# Designing a minibinder for a Streptomyces C2 domain-containing protein

The target is a C2 domain-containing protein from Streptomyces, possibly a single domain of it.

Target sequence: MTTGKYRHAIVGIAALLCCAAASPHPSPVNAHTKAVPNLRVTVVGARNLHHEDGLLGKNDPFAVVSVGAQRHRTKTVREAGSAVTWNETFTFTAQSAENDLRLQVLDEDLLKNDLIGQARIPVQDILIGETRESWYSVGEGPKARGEVLLKITGEP

Starting binder: NPEPPPNSQAGMMRRRERLIERARRNGLEVEVDDDFEEFDPETFERKAKELEREIERAARRRQ

In silico complex, binder last:
Amino acid sequence: MTTGKYRHAIVGIAALLCCAAASPHPSPVNAHTKAVPNLRVTVVGARNLHHEDGLLGKNDPFAVVSVGAQRHRTKTVREAGSAVTWNETFTFTAQSAENDLRLQVLDEDLLKNDLIGQARIPVQDILIGETRESWYSVGEGPKARGEVLLKITGEP
Amino acid sequence: NPEPPPNSQAGMMRRRERLIERARRNGLEVEVDDDFEEFDPETFERKAKELEREIERAARRRQ
């Protein structure tokens, strides 16, 4: 009864080696595939959102999360102040690339969305079953303000 | 060739384009971003109605 990620297939190995007496027979090395975990990302909310050192009393914020070409957005919250709650969960399938999770917060308008802030979050080392919950800064430079609470879970 | 449904993403984009044309015909200067991928439908409807009202005000000022 073998459990886990053992038994990789190694194509083209002629493993017919006559081994010495009392040796276990050489096993072909079964390559096990290291799976990059899928991600479950909950965009909980944001705090301390600012543009120009003023209050953000009439922004319509939404968040975008992406990994490579996979992109999801939250709904827009009308007329949020410096804080907003979204509580939206998205999934990302991991196929091969080690990509950062990109997070953007934007102010929605009809003609032009304005970027409020962004972050790049390394996730390449997350384990299946591991959950990370933290506030991530979405500002740039020394006067940047704003954080987004993300909950990131590695999944099979 | 069917027209996209008005509350779909394609329908909202088409309505947006028509509103931009109307605004410019009525002398409004509008700054536009061409990289829109998705709209929140409730936010879109509210903002579209706001722009329509501004266009109507501008149309009344042009005699």
């Amino acid at each position: 009864m073998t459990t886990g990620k053992y038994r990789h297939a190694i194509v083209g190995i002629a493993a017919l080696l006559c081994c010495a007496a009392a040796s276990p027979h050489p096993s072909p090395v079964n390559a096990h595939t290291k799976a990059v975990p899928n991600l479950r990302v909950t965009v909980v909310g944001a705090r301390n959102l600012h543009h120009e050192d003023g209050l953000l009393g009439k922004n319509d914020p939404f968040a975008v999360v992406s990994v490579g070409a996979q992109r999801h957005r939250t709904k827009t919250v009308r007329e949020a102040g410096s804080a907003v709650t979204w509580n939206e969960t998205f999934t990302f399938t991991a196929q091969s690339a080690e990509n950062d999770l990109r997070l953007q917060v934007l102010d929605e308008d009809l003609l032009k969305n304005d970027l409020i802030g962004q972050a790049r979050i390394p996730v390449q080392d997350i384990l299946i079953g591991e959950t990370r919950e933290s506030w991530y800064s979405v500002g740039e430079g020394p006067k940047a303000r704003g954080e987004v609470l993300l909950k990131i879970t590695g999944e099979p | 060739n069917p027209e996209p449904p008005p509350n779909s993403q394609a329908g909202m984009m088409r309505r947006r384009e028509r509103l931009i044309e109307r605004a410019r015909r009525n002398g409004l200067e509008v700054e536009v971003d061409d990289d829109f991928e998705e709209f929140d439908p409730e936010t879109f409807e509210r903002k579209a109605k706001e722009l329509e009202r501004e266009i109507e005000r501008a149309a009344r000022r042009r005699q």

All structures and outcomes here are computed rather than measured, with each effect based on how a structure prediction model rates the interface.

## The binder's helices and connecting loop

Is predicted binding worse or better with R16I and F39Y in the starting binder, the first template?

Result: Far worse. The model cannot place this candidate reliably. Binder R16, in helix 1, lies against target L110 and L111 and hydrogen-bonds to their backbone, while loop residue F39 only grazes the target. Isoleucine's side chain cannot form those bonds, a plausible cause, though the two replacements are not separated.

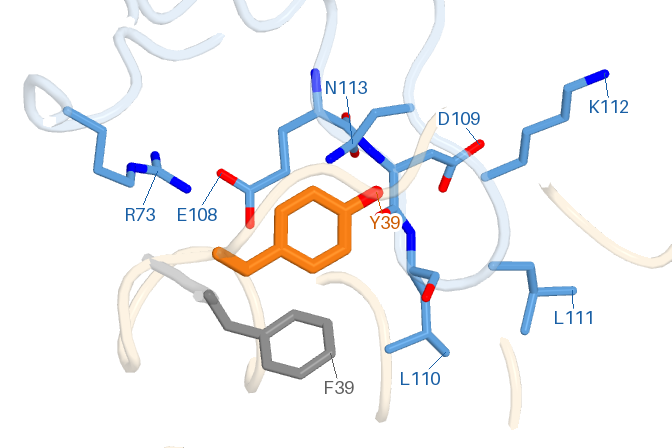
F39Y laid onto the template's pose near target R73, E108 and L110, with the old side chain gray, the new one orange and target residues blue. Throughout, dashed lines are the polar contacts of just the one model drawn; the discussion ignores those that don't recur across predictions.

Are E37W, T43K and L51I together favourable or unfavourable for predicted binding?

Result: Strongly unfavourable. In the template, binder E37 hardly reaches target R71, while in helix 2, T43 rests on target T76 and E108, and L51 on target L110. Lysine may be too long for threonine's place, but with no dependable structure the cause stays open.

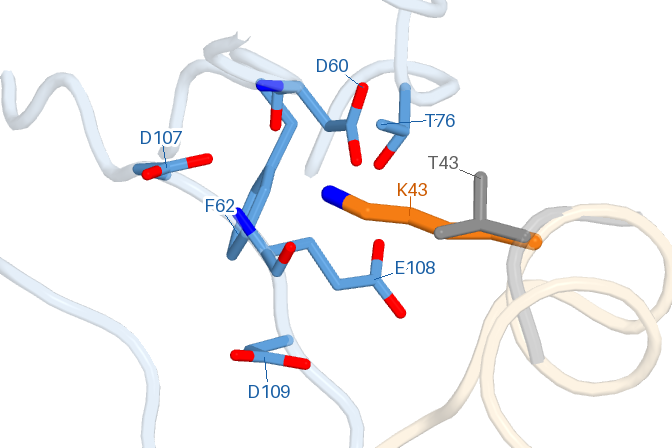
T43K laid onto the template's pose, beside target T76 and E108.

Does D40L make this a weaker binder in the prediction?

Result: Yes, much weaker. Binder loop residue D40 sits against target T76, and its backbone hydrogen-bonds to target E108. Leucine has the same backbone atoms, yet no convincing complex forms, suggesting that the short, polar aspartate helps shape the loop just before helix 2.

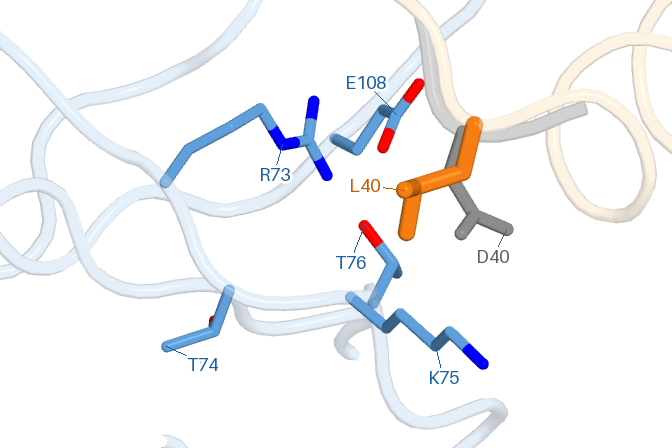
D40L laid onto the template's pose, near target K75, T76 and E108.

How does E37V alter the binder's predicted recognition of the target?

Result: Recognition improves, and E37V enters the template. Where glutamate only brushed target R71, valine packs against target strand residues F62 and R73, probably a better match for the aromatic ring and the arginine's hydrocarbon stem. Binder F36 gains a backbone hydrogen bond to target R71 and leaves target L110, L111 and K112.

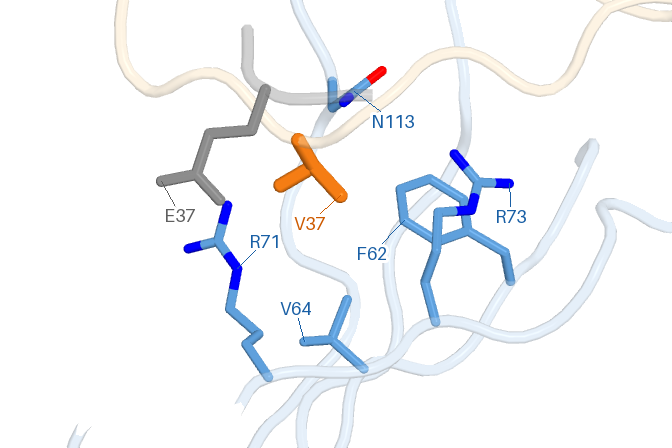
E37V with target F62, V64, R71 and R73.

Is modelled binding worse or better with F36M and D40Y?

Result: Far worse, with no trustworthy placement. Both binder positions hydrogen-bond through their backbone in the template, F36 to target R71 and D40 to target E108. Losing the aspartate beside target T76 is the likelier problem, given D40L, but F36M may contribute.

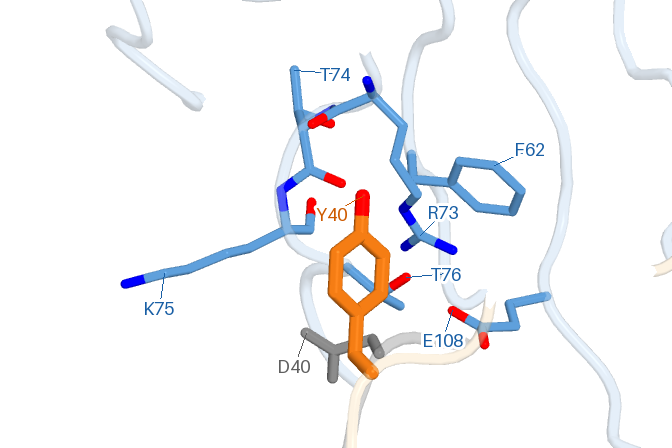
D40Y laid onto the template's pose, near target R73, T76 and E108.

## Helix 2 and target D60

Is K47F predicted to be favourable or unfavourable for binding?

Result: Unfavourable. Binder K47 forms a salt bridge with target D60 and touches target L110. Phenylalanine lies along target E108, D109 and L110 but has no charge to offer D60. The binder shifts, and its V37 loses target F62 and R73.

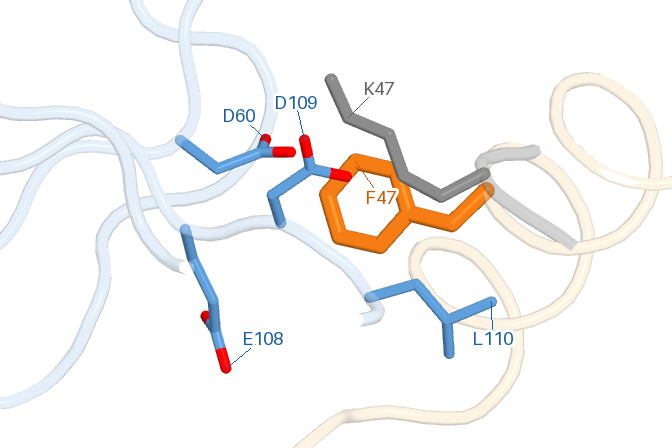
K47F with the old binder laid onto the new pose, near target D60, E108, D109 and L110.

Would K47L be expected to make the binder weaker?

Result: Yes, weaker. Leucine meets the same target residues as phenylalanine, the salt bridge disappears, and the binder again shifts at V37's expense. Two different hydrophobic shapes behave alike, which suggests that the positive charge helps position the binder.

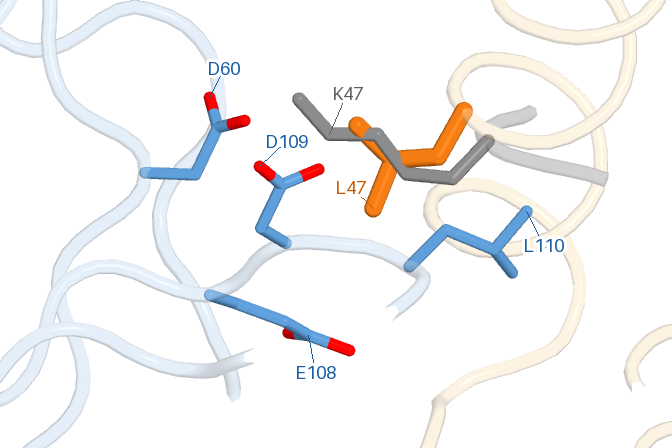
K47L beside target D60, E108, D109 and L110.

## Around the target loop from L110 to N113

Do D33T, E38D and F44K impair predicted binding?

Result: Yes, severely, and the model finds no reliable arrangement. In the template, binder D33 pairs backbone to backbone with target L111, the backbone of binder E38 bonds to target R73, and F44 in helix 2 covers target L110. Putting a charge against that leucine could be costly, although no replacement is tested alone.

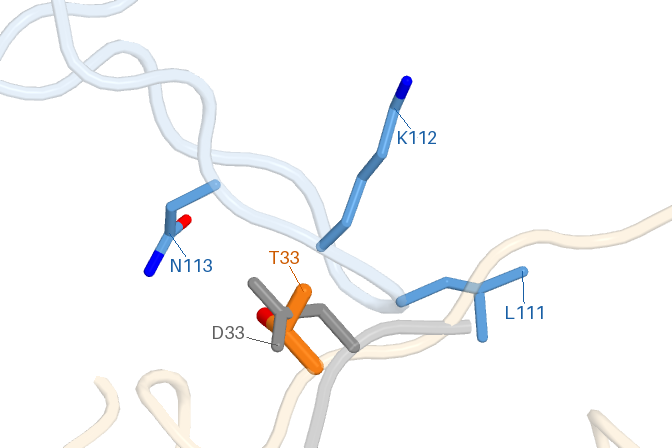
D33T beside target L111, K112 and N113.

How does D33E alter recognition in the model?

Result: Recognition improves, and D33E joins the template. This binder loop position keeps its backbone bond to target L111 and its packing on target K112, and adds a salt bridge to that lysine. Glutamate's extra methylene probably supplies the reach. Binder V32 also gains contact with target L111, and binder D35 hydrogen-bonds to target N113.

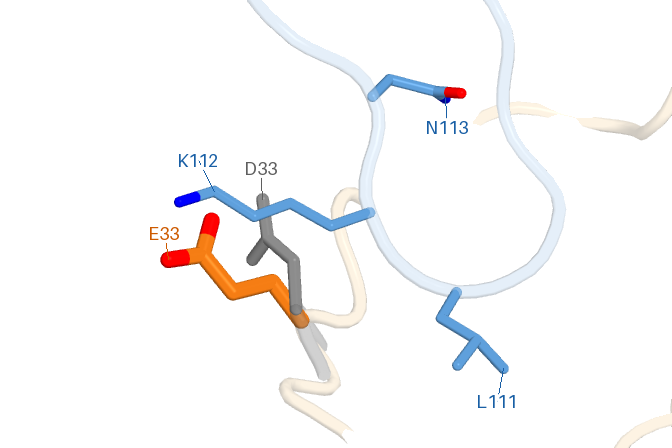
D33E with target L111, K112 and N113.

Is computed binding worse or better with I20Q?

Result: Far worse, leaving no credible bound structure. Binder I20, in helix 1, packs against target L111. Glutamine brings a polar amide to this hydrophobic contact, and may also disturb the binder's own core.

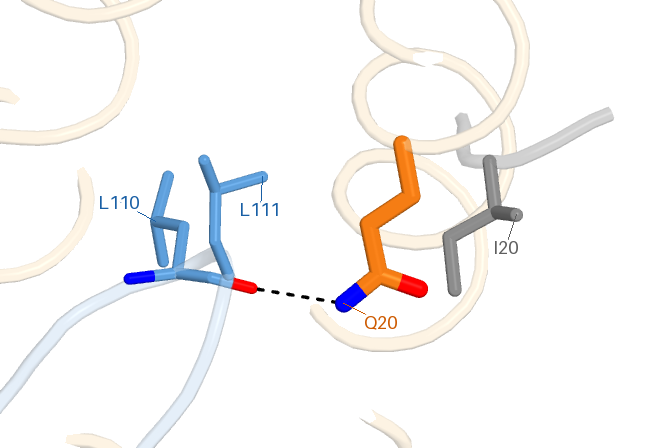
I20Q near target L110 and L111.

Is D35N favourable or unfavourable for predicted binding?

Result: Unfavourable. In the binder's loop, asparagine still touches target N113, but its hydrogen bond now goes to that residue's backbone. Binder E31 also stops packing on target K112. These small differences do not clearly explain the decline.

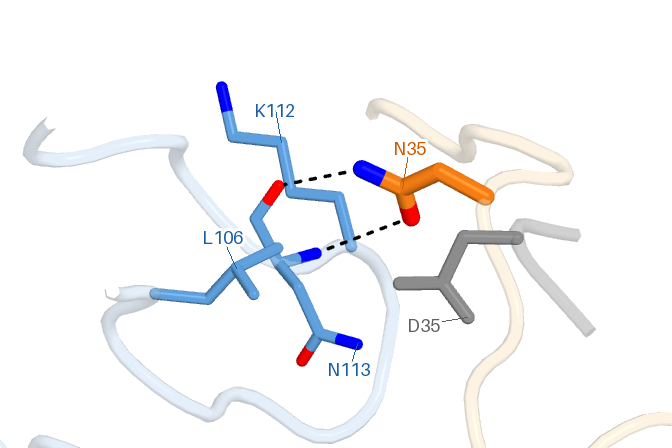
D35N near target L106, K112 and N113.

Do V30L, F36K and E38G give a weaker predicted binder?

Result: Stronger, in fact, and all three loop replacements enter the template. Binder L30 retains contact with target L111, while K36 and G38 keep their backbone bonds to target R71 and R73, which may explain why such different side chains are tolerated. Binder R16 stops packing on target L111, and binder D35 lets go of target N113. The contacts do not account for the gain.

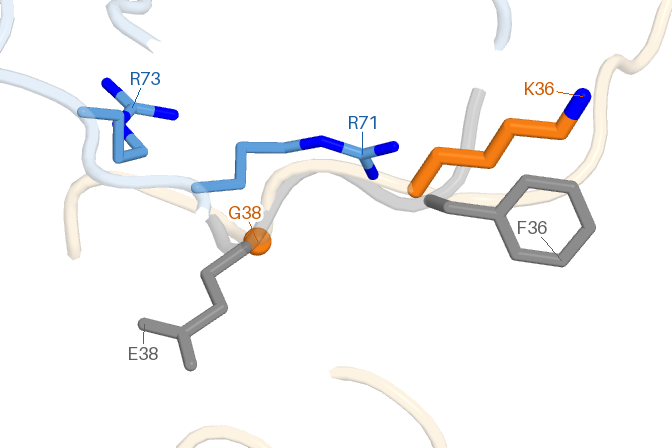
E38G and F36K beside target R71 and R73.

Do D35N and L51F together impair modelled binding?

Result: No, they improve it, and both are carried forward. In helix 2, F51 spans target L110 and L111, where leucine reached only L110. Binder K47 trades its contact with target L110 for a salt bridge to target D109. The broader ring is a plausible source of the gain, but is not tested alone. D35N may cost less than before because this template's D35 already lacks steady target contact; N35 merely skims target N113.

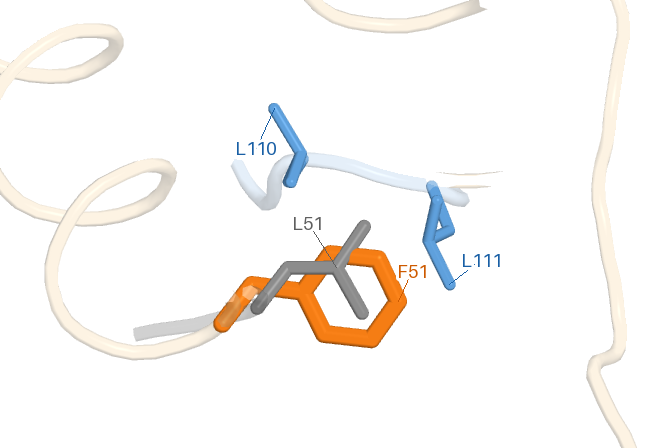
L51F with target L110 and L111.

## Charged contacts and neighbouring helix positions

How do E31K and R46Q alter predicted recognition?

Result: Recognition is about the same, and the template stays. Binder E31 loses its salt bridge to target K112, and R46 its bridge to target D60. The bridges from binder E33 to target K112 and binder K47 to target D109 also go. Relieving repulsion between binder R46 and target R78 may compensate, as may binder T43's new contact with R78.

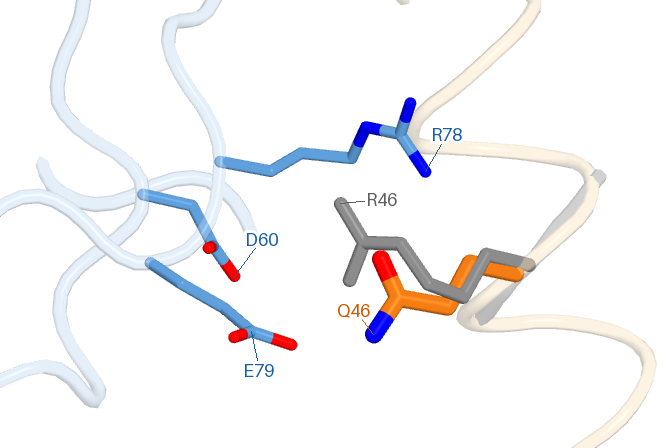
R46Q near target D60, R78 and E79.

Is predicted binding worse or better with L19F and D40H?

Result: Far worse. Binder H40 lies against target K75, giving up target T76 and the backbone bond to target E108, and binder K47 loses its bridge to target D109. Position 19, in helix 1, goes from slight contact with target L110 to no steady contact. The loss fits the earlier D40 replacements, though L19F could also disturb the fold.

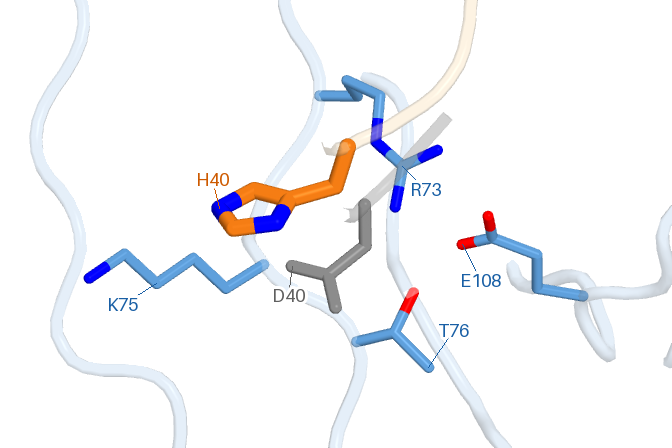
D40H with target R73, K75, T76 and E108.

Is A48Y expected to be favourable or unfavourable for binding?

Result: Neither; it looks neutral and is not kept. Alanine and tyrosine both only graze target L110 from helix 2, so the added ring apparently finds little to grip.

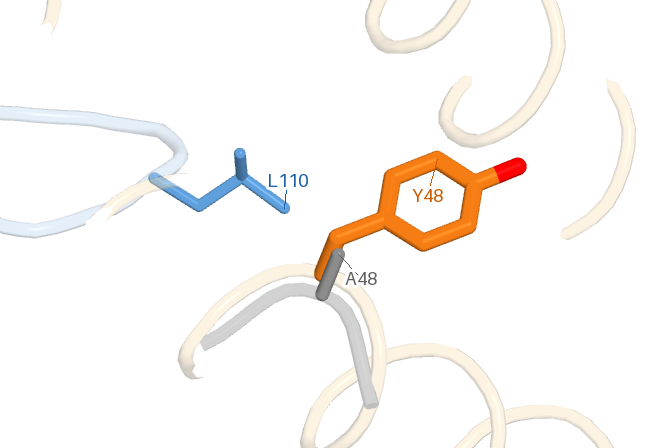
A48Y near target L110.

## The interface as a whole

The best design carries V30L, D33E, D35N, F36K, E37V, E38G and L51F. It is predicted to bind far better than the start, with a confidently modelled interface.

Final binder: NPEPPPNSQAGMMRRRERLIERARRNGLELEVEDNKVGFDPETFERKAKEFEREIERAARRRQ

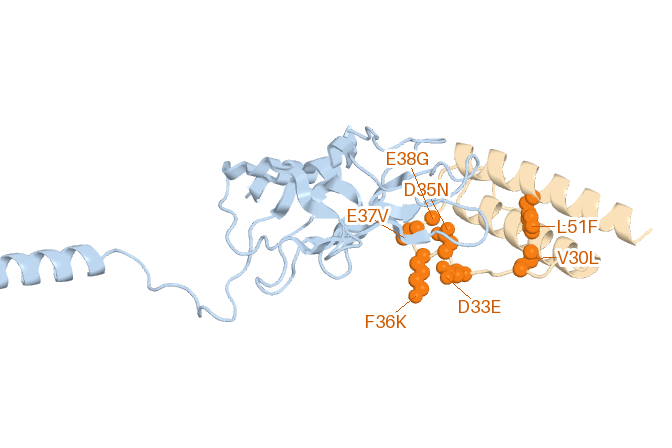
The final complex, with the target pale blue, the binder pale orange and side chains that differ from the start as orange spheres.

The predictions favour hydrophobic cover for target L110 and L111, supplied by binder I20, L30, V32, F44 and F51, with binder R16 and E33 hydrogen-bonding to that target loop's backbone. They also favour a compact nonpolar residue at binder position 37, which ends up against target F62 and V64. Useful charges appear to be glutamate at binder position 33, facing target K112, and lysine at 47, facing target D60 and D109. Binder positions 36 and 38 bond through their backbone and accept lysine and glycine.

The clearest things to avoid, according to the predictions, are a polar residue at binder position 20, a hydrophobic one at 47, and a bulkier substitute for D40. Keeping binder R16, T43 and F44 also looks prudent, although that evidence comes only from combined replacements.